# Designing a nanobody against a mycobacterial alpha/beta hydrolase

The target was an alpha/beta hydrolase from Mycobacteriaceae.

Target sequence: MTALIPNPEVHLASRRAPIIDELLAMPTVSGPNQGPVVVIAGARRDFTAYSALSRRLHTALFRTVFIAVNRRLRMSSRSVIGLLDALDIRWALLVGGRSGGQMAWTLAATEQQRFSGLVAVDCGHPRVPDVTGVVRDNDCPPVRINTTMLVAGPEGHAVARASGRHVYGDFRVAQLVGGRNSRESTAQLATEIVVRAFAW

Starting nanobody, numbered sequentially along the chain: QVQLVESGGGLVQSGDSLRLSCTASGRGFIIVLMGWYRQAPGKRRELVADISFNGLTSYADSVKGRFTISRDNTKDTVYLQMNSLKPEDTAVYYCNAATARTNPSYWGKGTQVTVSS

Predicted starting complex, target first:
């Protein structure tokens, strides 16, 4: 379903990006050639789950861009924006879950003019301890774009409550239905993405 | 489609100010992001500043504190106030606008800014 085919009119350039970021930052673009865009940040190993989500979004006429995260080499927010600029993507709905959550929240906080909103799956603002007690980034700024968190269980809801202190836009929290990466949770996520993308 | 008309460029001396404007026109559009890029001879086009429909901004490090972007949504117009101009700000300044569909974005024809010492 998903193909990594560069648009011949797209220039993949960043003036200040580290060479390592450029080597690791090839996005996977799929779906319609025009229309609203969803940017999905996640680990390469999560790609199969995001392929199912992407197929649902393609049916809703969204173009999807998957950006793989690498724990060894963090791509800066500036480098991500450079990739989006090279693709002529100026405005998108941002999605992140688990491994991609820190990148998505950081983009939402530091490059917020570029995104219509954030949908975060089972991951909270980086200043907030996650369900294992880990704080990912004590210096992450507040998010001013409209944000939806999908969470499970009492600990997930506690992370969402704490994360709300760092969201200055509309903030919605919803309970994940079904198991993670199930048909039910994937359908729920697709719906939340579409709603958030048009409620900016 | 969307057409962009820039104005306000010119020749000024180091330390002077200029104000650029760019007005979007056309039918059937909602502009979600407008911004300014610049290109000096022999260099790549670079972002200077952008602003979303709800006023969220970003600036290149080289212009922070000197340039201010603003937007009048009732006129679909973006402004770039450029203070404390330096010779290295000399470039053609291009307006860019994006709609919610994101493809393609739209570019103005550019306006020359020249800063002499």

All structures and effects on binding were computed from predicted interfaces, and none was measured.

## Trial 1: Ala100→Leu

For Ala100→Leu in the binder's CDR3, the computed result was much weaker binding. The alanine had only brushed the target's Pro36, Trp91 and Trp200, and with leucine the nanobody could not be placed reliably. The larger side chain may have lacked room.

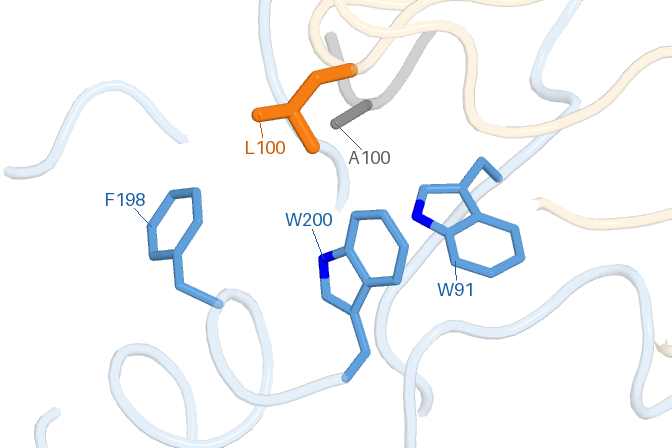
Ala100→Leu beside target Trp91, Phe198 and Trp200, with the old side chain gray, the new one orange and target residues blue. The close-ups each come from a single predicted structure, whose polar contacts are dashed; some don't hold up in repeat predictions, and the text doesn't count them.

## Trial 2: Phe53→Leu

With Phe53→Leu in CDR2, predicted binding deteriorated relative to the starting design. Phenylalanine had rested against both Trp91 and Trp200 of the target, whereas leucine reached only Trp200. It was still hydrophobic, but apparently the wrong shape to span both rings.

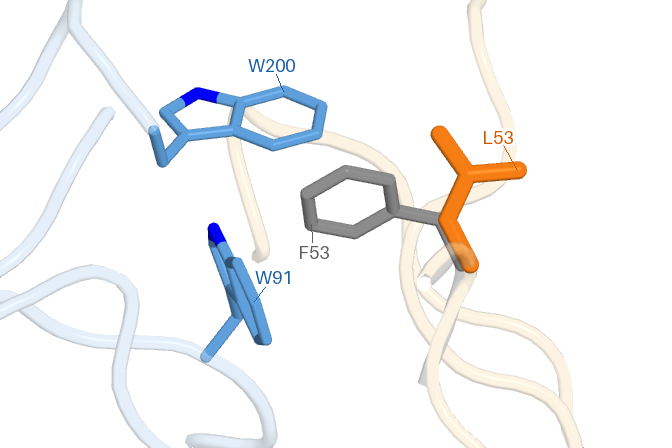
Phe53→Leu with target Trp91 and Trp200.

## Trial 3: Ala98→Ser

Ala98→Ser in CDR3 lowered the predicted affinity sharply. The alanine had packed against the target's Arg90, which serine hardly met. A hydroxyl is costly to bury without a partner, and that may explain why so small a change mattered.

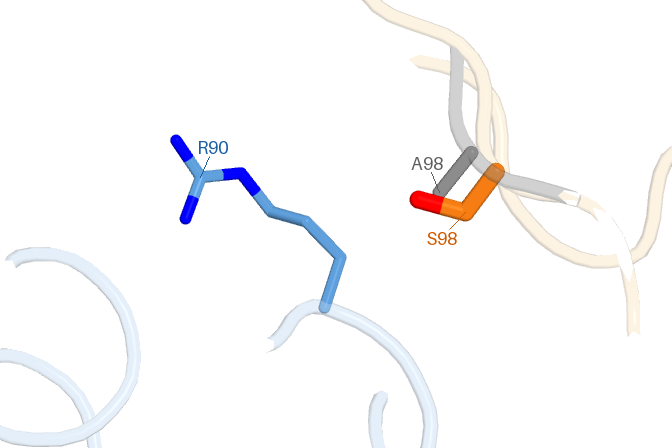
Ala98→Ser with target Arg90.

## Trial 4: Arg101→His and Ser105→Tyr

Once Arg101→His and Ser105→Tyr were made in CDR3, the binder was predicted to hold the target far more loosely. Arg101 had merely grazed the target's Gly35 and Pro36, but Ser105 had hydrogen-bonded to its Asp88 through both backbone and side chain. No dependable binding arrangement emerged. Disruption at Asp88 was the likelier cause, although neither replacement was tested alone.

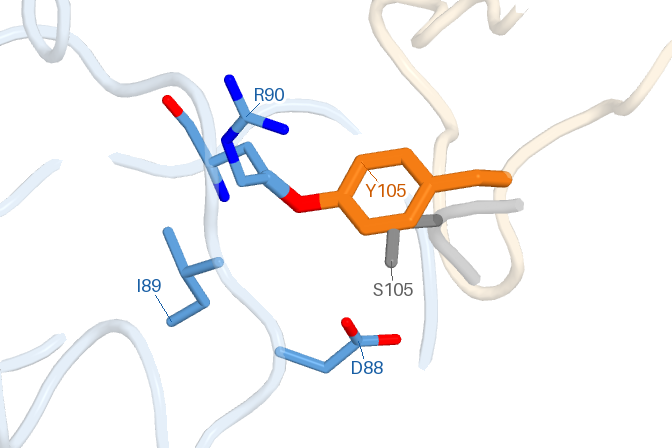
Ser105→Tyr with target Asp88, Ile89 and Arg90.

## Trial 5: Leu33→Trp, Phe53→Ile and Arg101→Leu

The computed effect of Leu33→Trp, Phe53→Ile and Arg101→Leu, one in each CDR, was a large drop in binding. Leu33 had lain against the target's Arg90 and Gln113, Phe53 against its two tryptophans, and Arg101 at the fringe. The variant's position on the target was uncertain, so no single replacement could be blamed.

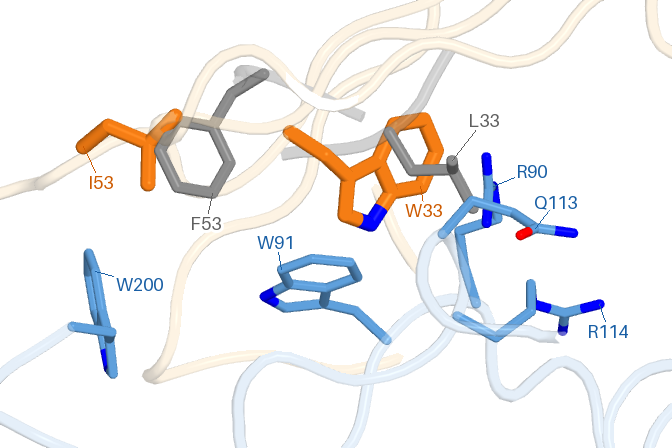
Leu33→Trp and Phe53→Ile with target Arg90, Trp91, Gln113, Arg114 and Trp200.

## Trial 6: Ser52→Thr

The binder with Ser52→Thr in CDR2 was predicted to fall far short of the starting design. Serine had sat against Gln113 in a target helix, and threonine gave no convincing complex. I suspect the added methyl crowded the interface or disturbed the loop.

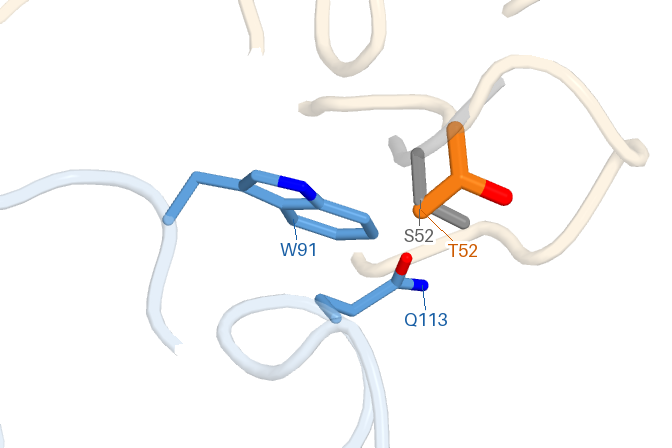
Ser52→Thr with target Trp91 and Gln113.

## Trial 7: Ile30→Arg, Asn54→Arg and Leu56→Phe

Tighter binding was computed for Ile30→Arg in CDR1 with Asn54→Arg and Leu56→Phe in CDR2. Arg30 lay against the target's Trp200, which isoleucine had only skimmed. Arg54 hydrogen-bonded to target Asn146, where asparagine had made no lasting contact. Phe56 kept leucine's contacts with Gln112, Gln113 and Arg144 and added Ile145.

These gains apparently outweighed two costs: the binder's Asp50 lost its hydrogen bond and packing with Gln113, and its Lys64 approached the similarly charged target Arg78. The credit could not be divided, and all three replacements went forward in the best design so far.

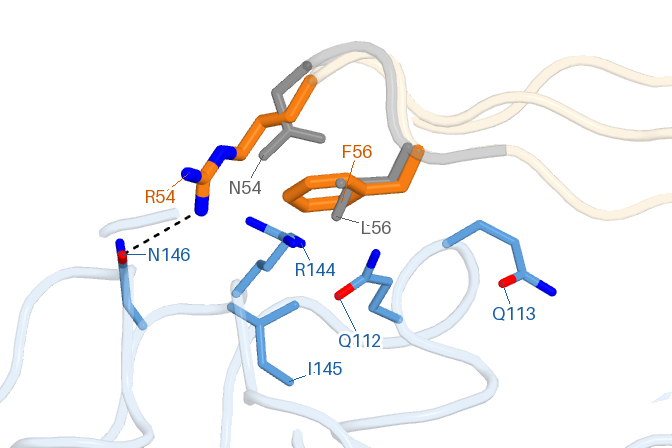
Leu56→Phe and Asn54→Arg with target Gln112, Gln113, Arg144, Ile145 and Asn146.

## Trial 8: Phe56→Ser

With Phe56→Ser, predicted binding deteriorated badly relative to the best design so far. The ring had stretched from the target helix bearing Gln112 and Gln113 to the loop bearing Arg144 and Ile145. Serine retained only Gln113, which suggested that covering this broad patch mattered.

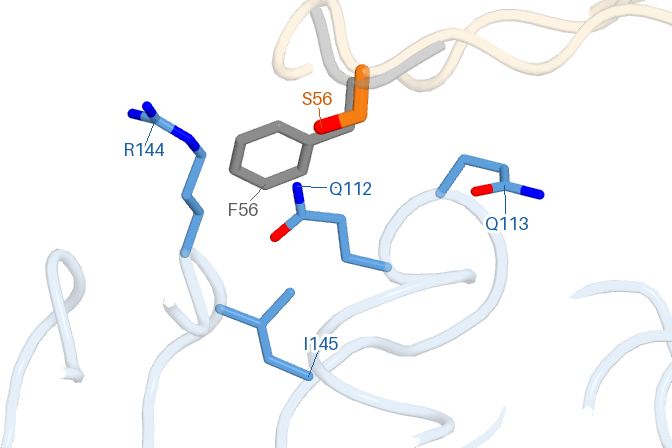
Phe56→Ser with target Gln112, Gln113, Arg144 and Ile145.

## Trial 9: Phe56→Val and Arg101→Lys

Phe56→Val with Arg101→Lys lowered the predicted affinity. Valine held the target's Gln112 and Gln113 but fell short of Arg144 and Ile145, while Lys101 stayed peripheral, near Gly35. New contacts from the binder's Leu33 to Gln113 and from its Arg54 to the Trp200 backbone did not compensate. The shorter reach at position 56 was the more plausible cause.

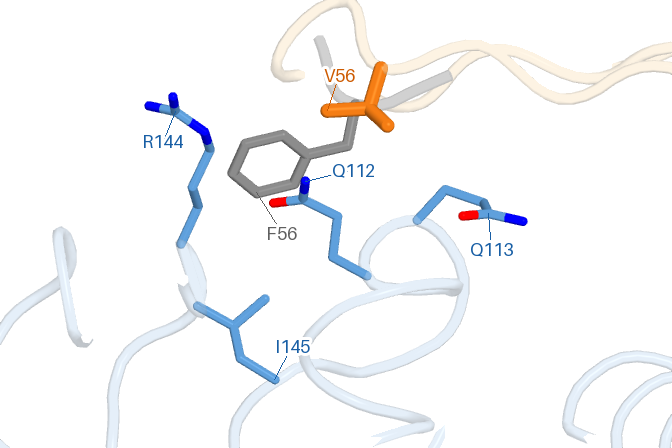
Phe56→Val with target Gln112, Gln113, Arg144 and Ile145.

## Trial 10: Val32→Lys and Asn96→Tyr

With Val32→Lys in CDR1 and Asn96→Tyr in CDR3, the modelled binder held on more loosely than the best design so far. Valine had touched both target tryptophans, but lysine kept only Trp91. Tyrosine packed against target Arg90 in place of asparagine's hydrogen bond. Either loss could have outweighed the gains: the binder's Asn103 bonded to the backbone of target Asn33, and Lys64 no longer sat near Arg78.

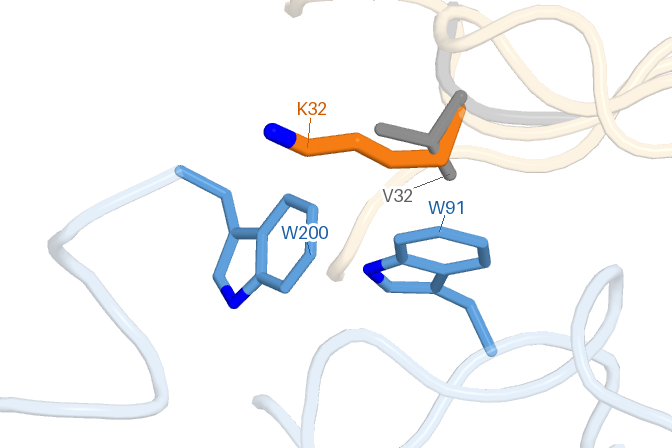
Val32→Lys with target Trp91 and Trp200.

## Trial 11: Arg54→Asn, Phe56→Gly and Arg101→Glu

The computed effect of Arg54→Asn, Phe56→Gly and Arg101→Glu was a steep decline in binding. Together they removed the arginine bonded to target Asn146, stripped away the ring spanning helix and loop, and reversed a charge at the rim. No reliable complex resulted. Given the serine result, losing Phe56 probably contributed.

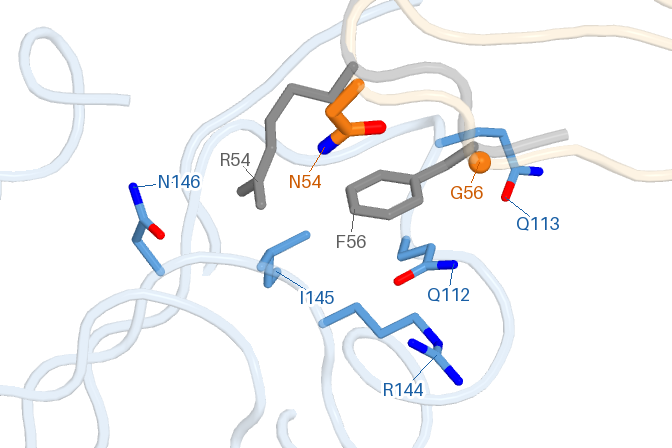
Phe56→Gly and Arg54→Asn with target Gln112, Gln113, Arg144, Ile145 and Asn146.

## Trial 12: Asp50→Leu and Pro104→His

The binder with Asp50→Leu in CDR2 and Pro104→His in CDR3 was predicted to trail the best design so far by a wide margin. Asp50 had been in faint contact with the target's Gln113 and Arg114, while Pro104 had packed against Asp88. The variant could not be positioned with confidence. Proline may have braced the loop for Ser105's hydrogen bonds, but the two effects were inseparable.

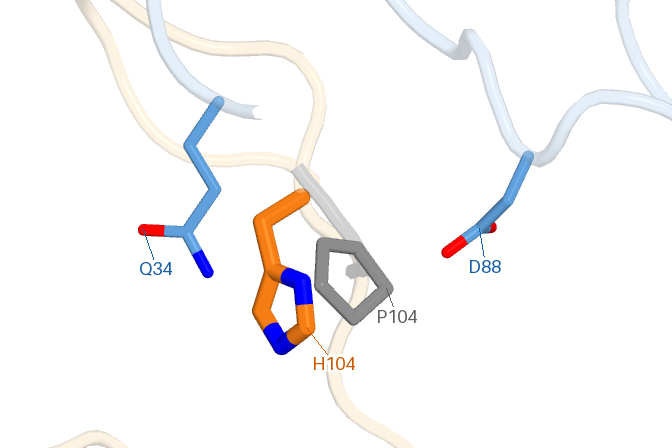
Pro104→His with target Gln34 and Asp88, the variant superimposed on the earlier design's pose.

## Trial 13: Ser105→Glu

Weaker binding was computed for Ser105→Glu. Serine's hydrogen bonds to the target's Asp88 gave way to two negative charges close together. Glutamate did pack against Arg90, and the binder's Asp50 gained a salt bridge to that arginine, but this apparently did not offset the repulsion and lost bonds.

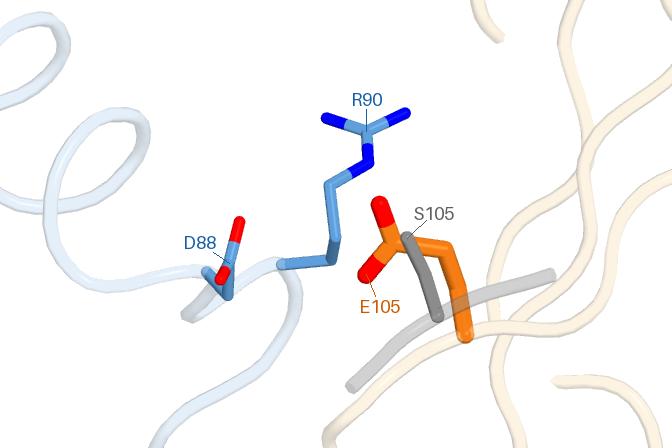
Ser105→Glu with target Asp88 and Arg90.

## Trial 14: Phe53→Ile

With Phe53→Ile alone, predicted binding improved on the best design so far. In that design phenylalanine packed only against the target's Trp200, and isoleucine restored the contact with Trp91. Leucine had missed Trp91 in the starting background, so spanning both rings seemed to matter more than size or aromaticity. Ile53 was carried forward.

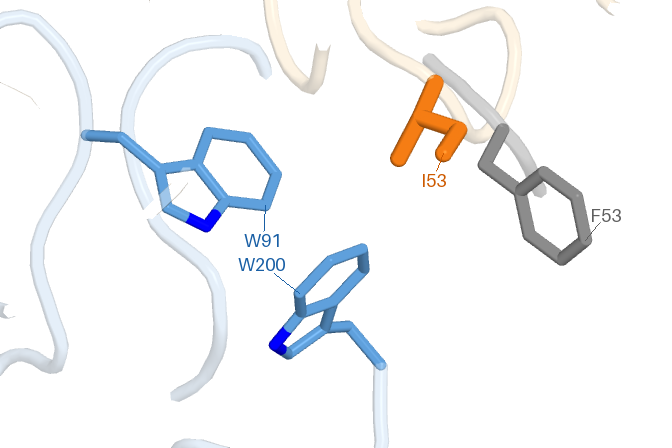
Phe53→Ile with target Trp91 and Trp200.

## Trial 15: Leu33→Trp and Thr57→Ser

Leu33→Trp in CDR1 with Thr57→Ser in CDR2 raised the predicted affinity further. Leucine had by then packed only against the target's Arg90, whereas tryptophan also reached Arg114, offering the broad aromatic face that arginines favor. Position 57 stayed at the edge of Gln113. The nanobody shifted on the target, with its Asp50 packing against Gln113 and its Asn96 hydrogen-bonding to Arg90.

Tryptophan was the likelier contributor, though it was not isolated, and both replacements were kept. Trp33 and Ile53 had also appeared in trial 5, so that result may have reflected Arg101→Leu or the earlier background.

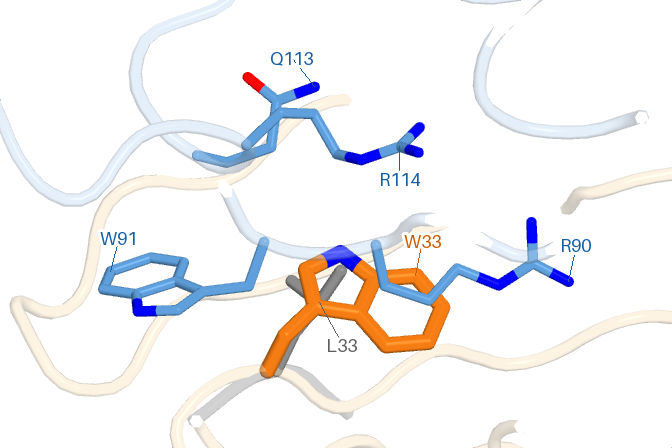
Leu33→Trp with target Arg90, Trp91, Gln113 and Arg114.

## Trial 16: Phe56→Gln and Ser57→His

Once Phe56→Gln and Ser57→His were introduced, the binder was expected to hold the target much more loosely. Glutamine kept the target's Gln112 and Gln113 but lost Arg144 and Ile145, while histidine remained marginal at Gln113. The binder's Ile53 also slipped off Trp91. As with serine and valine at position 56, the decline accompanied lost contact with the Arg144 loop.

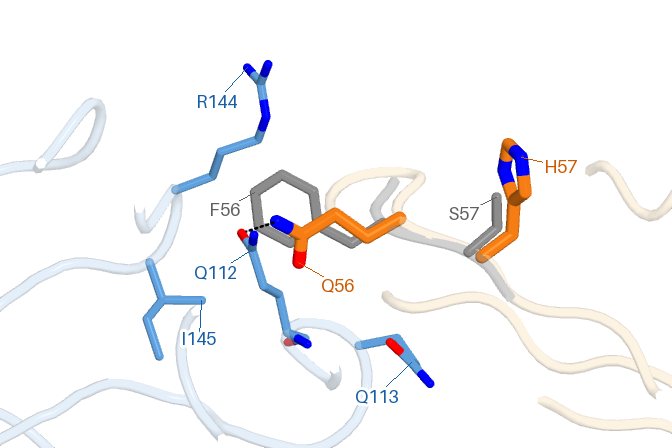
Phe56→Gln and Ser57→His with target Gln112, Gln113, Arg144 and Ile145.

## Trial 17: Val32→Ile, Ile53→Ser and Phe56→Tyr

The computed effect of Val32→Ile, Ile53→Ser and Phe56→Tyr was a large loss of binding. Val32 and Ile53 had each contacted both target tryptophans, and Phe56 had bridged helix and loop. The variant had no trustworthy placement. A small polar serine beside the tryptophans was the obvious suspect, but the two subtler changes could not be cleared.

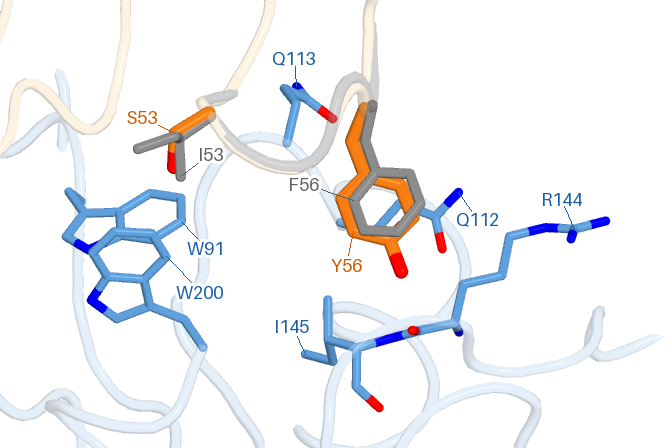
Phe56→Tyr and Ile53→Ser with target Trp91, Gln112, Gln113, Arg144, Ile145 and Trp200, the variant superimposed on the earlier design's pose.

## The final design

The best design overall came from trial 15 and carried Ile30→Arg, Leu33→Trp, Phe53→Ile, Asn54→Arg, Leu56→Phe and Thr57→Ser. Its interface was modelled with confidence, and it was predicted to bind far better than the starting nanobody.

Final sequence: QVQLVESGGGLVQSGDSLRLSCTASGRGFRIVWMGWYRQAPGKRRELVADISIRGFSSYADSVKGRFTISRDNTKDTVYLQMNSLKPEDTAVYYCNAATARTNPSYWGKGTQVTVSS

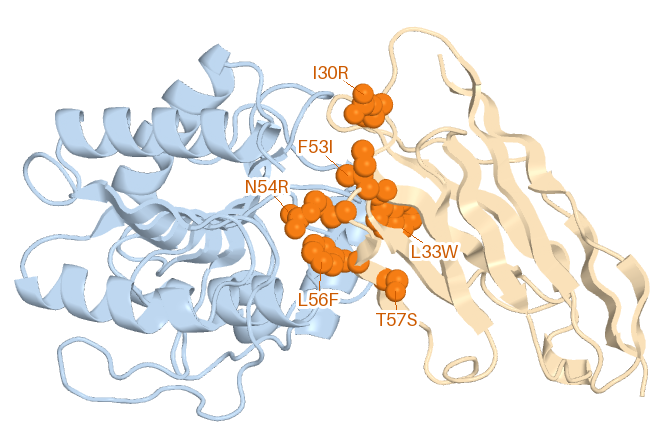
The final complex, with the target pale blue, the binder pale orange and side chains that differ from the start as orange spheres.

## What this target wants from a binder

The predictions favored compact hydrophobic side chains, the binder's Val32 and Ile53, spanning the target's Trp91 and Trp200, with Arg30 and Arg54 also lying against Trp200 in the final model. They favored phenylalanine at binder position 56, reaching from Gln112 and Gln113 to Arg144 and Ile145, and probably tryptophan at 33, against Arg90 and Arg114.

Around these sat hydrogen bonds from the binder's Tyr37 and Asn96 to Arg90, Ser58 to Gln113, and Ser105 to Asp88. Binder positions 52, 98 and 100 were best left as serine, alanine and alanine. The predictions argued against added bulk at 52 or 100, a hydroxyl at 98, a negative charge facing Asp88, and small or polar side chains at 56.